Side-chain changes in a minibinder against ribulose-phosphate 3-epimerase

The target, ribulose-phosphate 3-epimerase from Lactobacillales: MTHHIFPSILDADPKILNDLLRMFEMQHLKGIHIDIMDGNYVPSFGFNERFVKWLSRETNLYLDLHLMVSSPEKYVDKFVEAGASAITVHSDCNEDLYYLITKINSLGIDSGIALNPGFSPESIKYLLPLIRRVLVMTTCPGRVGQNISIMSQKVNWLDKKRKNGNLNYRIAVDGGITSSNIQTFMCANCDDFVSGSYIVKSKTPRENLKKLLRVTDNG

The starting binder, 64 residues long: MTEGEKDALFLALYYVLRNADEFFEKYGATPEEQERLRQLGRDYFADVDAMDELGDYVDYLMNK

The site combines target loops, including Leu10 to Pro14 and Phe45 to Asn48, with a helix bearing Arg50, Phe51 and Trp54 and a patch around Ile36, Met37 and Tyr75. The binder meets it mainly through helices 1 and 3. All structures and binding changes described here are predictions, not measurements. Every mutation is in the binder, and each design is built on and compared with the current lead, initially the starting sequence.

1. L17G removes a helix 1 side chain that rests against target Phe45. Predicted affinity is much lower. No reliable binding pose emerges, so contacts cannot be compared, but glycine probably both uncovers the target ring and loosens the helix.

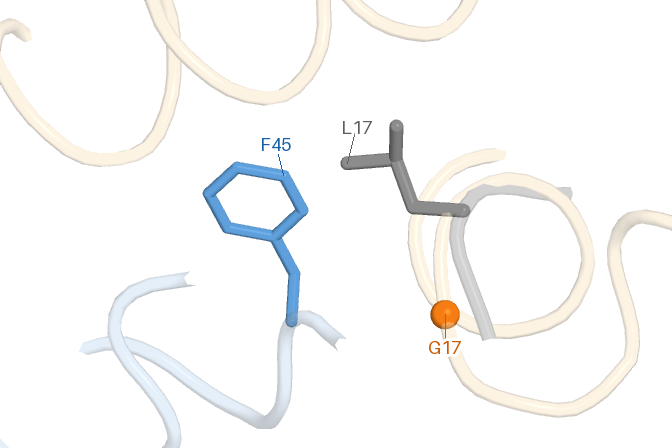
L17G beside target Phe45, with the old side chain in gray, the new residue in orange and the target in blue. Dashes in these pictures mark polar contacts in a single prediction; only those that persist from model to model count as bonds in the text.

2. L11F/Y15E/L37F/D59N changes binder Leu11, which touches target Phe51, Tyr15, which touches target Pro14, and two residues without steady target contacts. The modelled interaction gets stronger, and this design becomes the current lead. Binder Phe11 reaches target Pro14, Leu17, Phe51 and Trp54, while Glu15 stays against Pro14. Elsewhere, binder Arg18 gains a hydrogen bond to the target Phe45 backbone, and binder Tyr44 one to target Asn48. Fuller coverage of a hydrophobic patch is a plausible cause, though no single mutation can be credited.

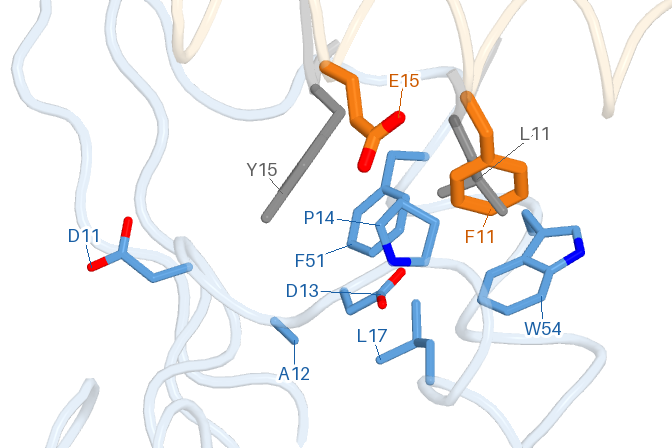
L11F and Y15E with target residues including Pro14, Leu17, Phe51 and Trp54.

3. Y14F/A46T alters binder Tyr14, which lies on target Gly46 and Phe47 and hydrogen-bonds to the target Leu10 backbone, and Ala46, which grazes target Tyr75 and Lys78. The pair is expected to reduce affinity sharply. Phe14 keeps the packing but lacks the hydrogen bond, while Thr46 meets Tyr75 and bonds to Lys78 through its backbone. Binder Arg18 also loses its salt bridge with target Asp11. The missing hydroxyl may matter, but so may the branched threonine.

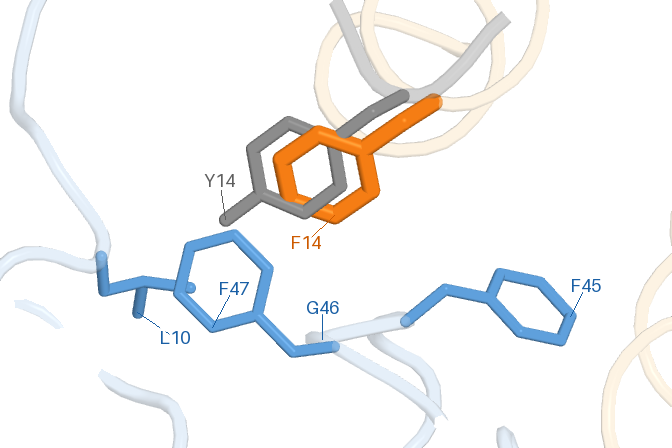
Y14F with target Leu10, Phe45, Gly46 and Phe47.

4. F10I replaces a helix 1 ring that contacts target Arg50 and Phe51. Predicted affinity is essentially unchanged, and the current lead stays. Ile10 touches only Arg50, suggesting that an aromatic ring is dispensable here.

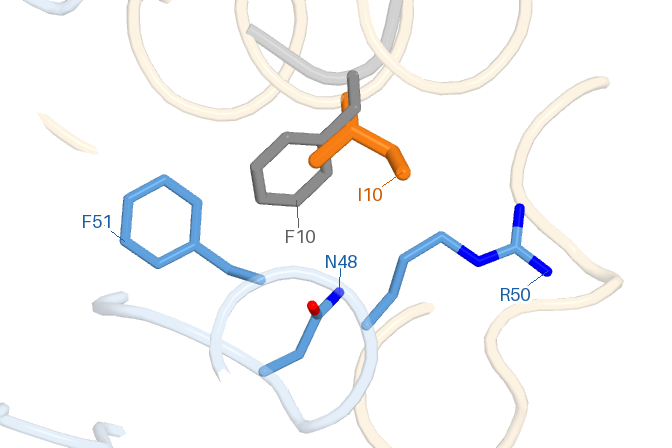
F10I with target Asn48, Arg50 and Phe51.

5. A46L enlarges the helix 3 alanine at the edge of target Tyr75 and Lys78. The modelled interaction gets weaker. Leu46 reaches target Ile36, Asp38, Asn48 and Tyr75, but binder Phe45 loses target Ile36 and Met37, and binder Tyr44 loses its hydrogen bond. The leucine appears to compete for space that its neighbour already fills.

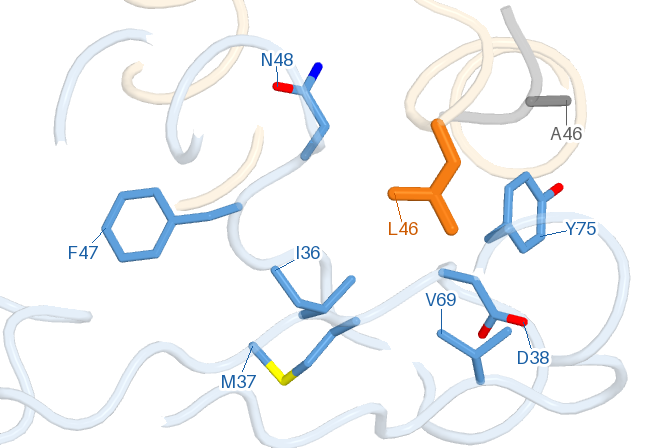
A46L with target residues including Ile36, Asp38, Asn48 and Tyr75.

6. G41E/R42E places two acids in helix 3, where Gly41 only brushes target Phe45 and Arg42 lies along target Gly39, Asn40 and Phe45. Predicted affinity is far lower. Both glutamates touch the target ring, but position 42 no longer reaches Gly39 or Asn40, and helix 1 loses some packing. Negative charge may be poorly suited to an aromatic surface near target Asp38.

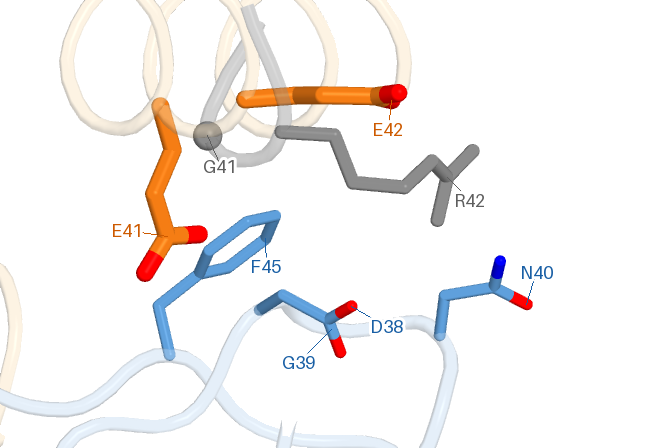
G41E and R42E with target Asp38, Gly39, Asn40 and Phe45.

7. E3N/L17K changes binder Glu3, in marginal contact with target Arg50, and Leu17, which covers target Phe45. A large reduction in affinity is expected. Both replacements keep those contacts, but binder Tyr14 switches backbone partners and leaves target Gly46, and binder Phe11 loses target Phe51. A charged lysine in a hydrophobic contact is the likelier cause, although E3N is not tested separately.

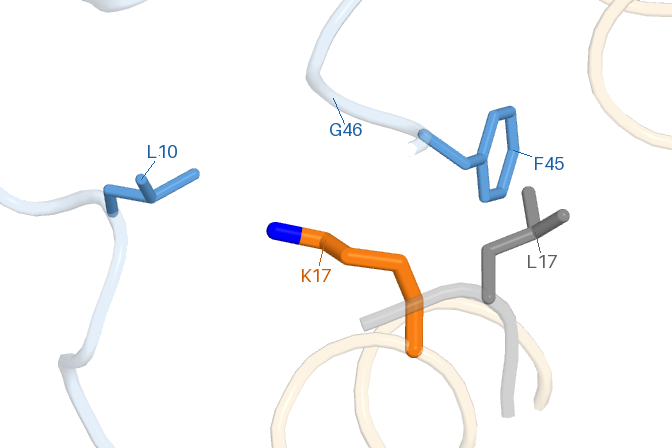
L17K with target Leu10, Phe45 and Gly46.

8. F10L/F45H replaces binder Phe10, on target Arg50 and Phe51, and binder Phe45, which nestles among target Ile36, Met37, Asp38, Asn48, Val69 and Tyr75. The modelled interaction gets much weaker. Leu10 retains its partners. His45 hydrogen-bonds to the Met37 backbone but gives up Ile36, Val69 and Tyr75, so a polar bond seems a poor exchange for filling this pocket.

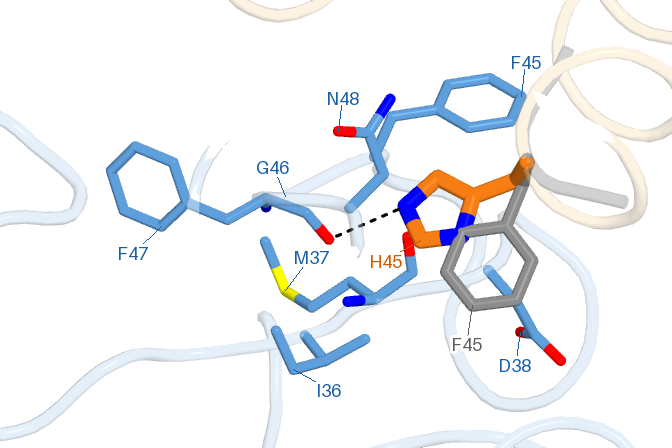
F45H with target residues including Ile36, Met37, Asp38 and Asn48.

9. F11V/L17I puts β-branched residues in place of binder Phe11, on target Pro14, Leu17, Phe51 and Trp54, and binder Leu17, on target Phe45. Predicted affinity is substantially lower. Ile17 keeps its contact, whereas Val11 has no lasting one. Valine is probably too short for the patch, and both replacements suit a helix less well.

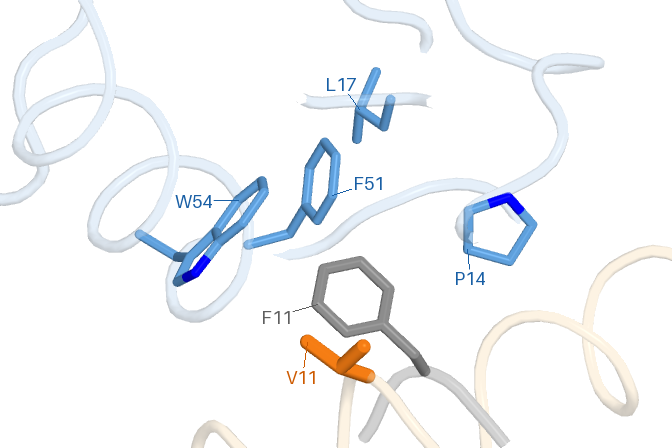
F11V with target Pro14, Leu17, Phe51 and Trp54.

10. F10Y/F11M/L17F/R42L changes binder Phe10 and Phe11, both on the patch around target Phe51, together with Leu17 and Arg42, both on target Phe45. The combination is expected to reduce affinity greatly. Tyr10 trades target Arg50 for Asn48, Met11 misses target Leu17 and Trp54, and Leu42 loses target Asn40, while Phe17 keeps its partner. Several small losses may add up, but their shares cannot be separated.

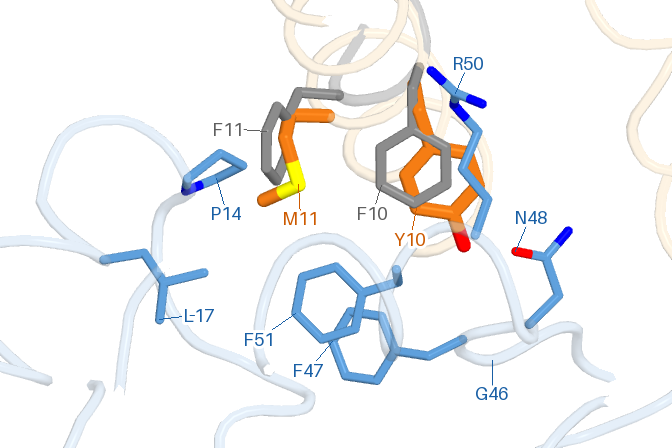
F10Y and F11M with target residues including Pro14, Asn48, Arg50 and Phe51.

11. F11Y/V48N adds a hydroxyl to binder Phe11, on the hydrophobic patch, and replaces binder Val48, a loop residue against target Glu49. The modelled interaction is far weaker. The new asparagine hydrogen-bonds to Glu49, but Tyr11 makes only glancing contact with target Pro14 and Trp54. The patch may not accommodate the hydroxyl, though V48N could also contribute.

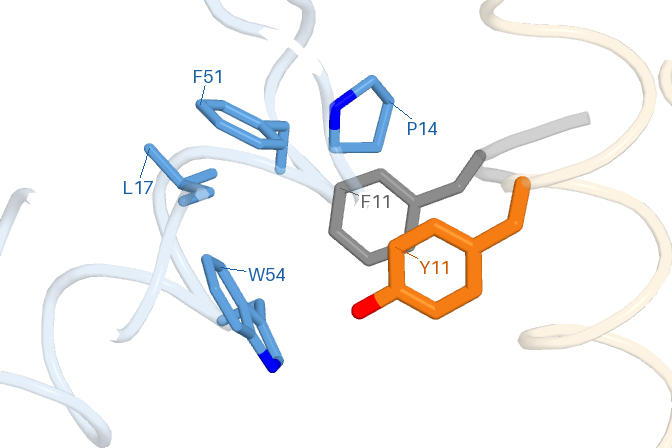
F11Y with target Pro14, Leu17, Phe51 and Trp54.

12. F10L alone replaces the binder ring lying on target Arg50 and Phe51. Predicted affinity is higher, making this the current lead. Leu10 keeps both partners, binder Tyr14 now reaches target Phe51, and the binder Ala46 backbone bonds to target Lys78. Leucine may leave its neighbours more room than phenylalanine while keeping the Phe51 contact that isoleucine loses. The result also points to F45H as the source of the loss in design 8.

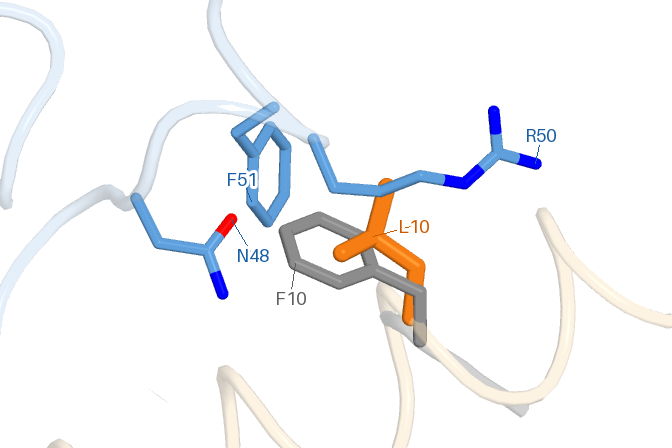
F10L with target Asn48, Arg50 and Phe51.

13. K26E reverses a charge on helix 2, at a position without steady target contact. Affinity is expected to stay about the same, and the mutation is not kept. Glu26 also stays clear of the target, which probably explains the indifference.

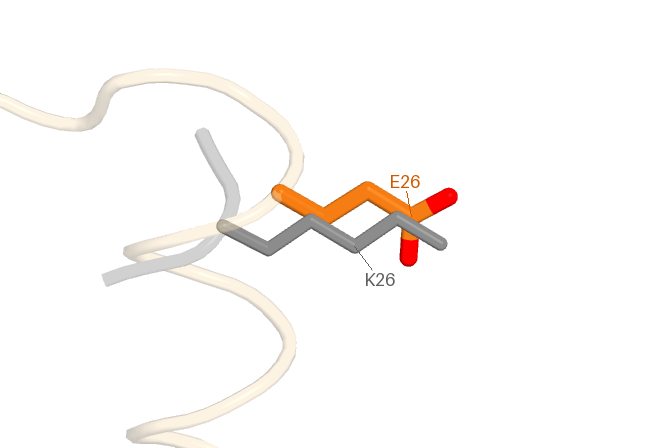
K26E, with no target residue near enough to be drawn.

14. F11D/Y14W/R38Q/Y44F changes binder Phe11, on target Pro14, Phe51 and Trp54, and Tyr14, anchored to the target Leu10 backbone. It also replaces binder Arg38, which skims target Phe45, and Tyr44, bonded to target Asn48. Predicted affinity is lower. The pose shifts: Asp11 forms a salt bridge with target Arg50, Trp14 and Gln38 bond to the backbones of target Gly46 and Pro43, respectively, and Phe44 loses steady contact. These new polar links apparently compensate only partly for the lost packing and hydrogen bonds.

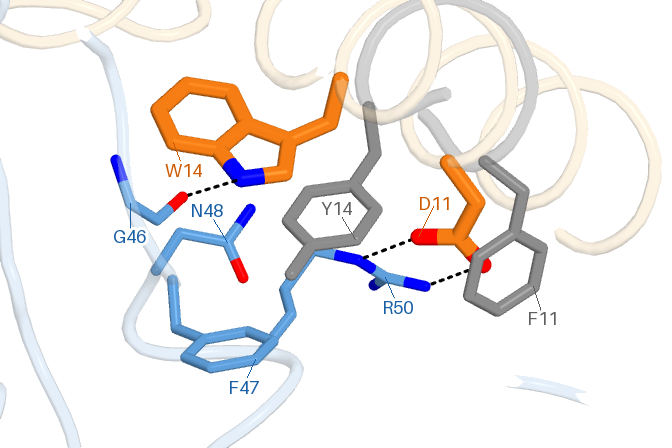
F11D and Y14W with target Gly46, Phe47, Asn48 and Arg50, the old binder laid onto the new pose.

15. L10M/A50L changes binder Leu10, on target Arg50 and Phe51, and Ala50, a loop residue with no stable target contact. The pair is expected to enhance affinity and becomes the current lead. Met10 keeps both partners and extends to target Trp54, while Leu50 stays off the target. Methionine's flexible reach is a reasonable explanation, but an indirect effect of A50L cannot be excluded.

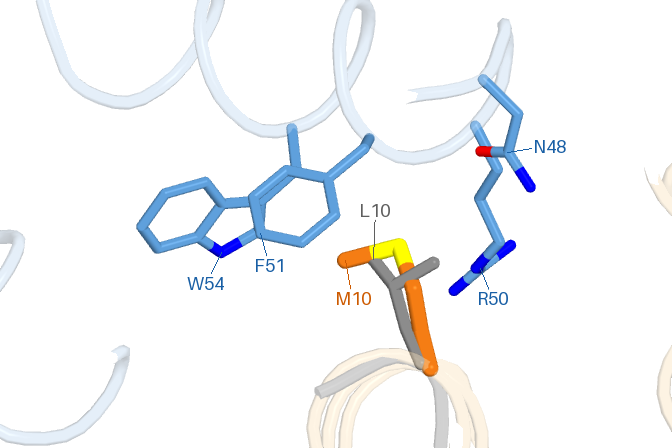
L10M with target Asn48, Arg50, Phe51 and Trp54.

Design 15 is the best overall, carrying F10M/L11F/Y15E/L37F/A50L/D59N relative to the start. Its predicted affinity is much higher than that of the starting binder, and its interface is modelled with confidence.

Its sequence is: MTEGEKDALMFALYEVLRNADEFFEKYGATPEEQERFRQLGRDYFADVDLMDELGDYVNYLMNK

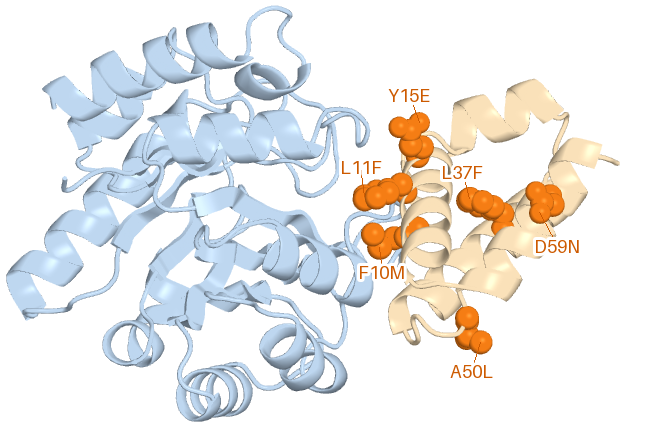
The final complex, with the target in pale blue, the binder in pale orange and side chains that differ from the start as orange spheres.

For this target, the predictions favor hydrophobic coverage by helices 1 and 3. On helix 1, they favor methionine or leucine at position 10 and phenylalanine at 11, over the patch around target Phe51 and Trp54. Binder Tyr14 supplies both a ring and a bond to the target Leu10 backbone, and binder Leu17 covers target Phe45. On helix 3, they favor phenylalanine at 45 in the pocket lined by target Ile36, Val69 and Tyr75, a small residue at 46, and retention of Arg42 and Tyr44. Salt bridges complete the modelled interface, joining binder Glu3 and Asp7 to target Arg50, Asp7 to target Arg57, and binder Arg18 to target Asp11.

The predictions argue against glycine at binder position 17, histidine at 45 and leucine at 46. With less certainty, because the mutations come in combination, they also disfavor short or polar residues at 11, loss of the hydroxyl at 14, lysine at 17 and acids at 41 and 42. Throughout, designs that trade hydrophobic packing for a new hydrogen bond or salt bridge have lower predicted affinity.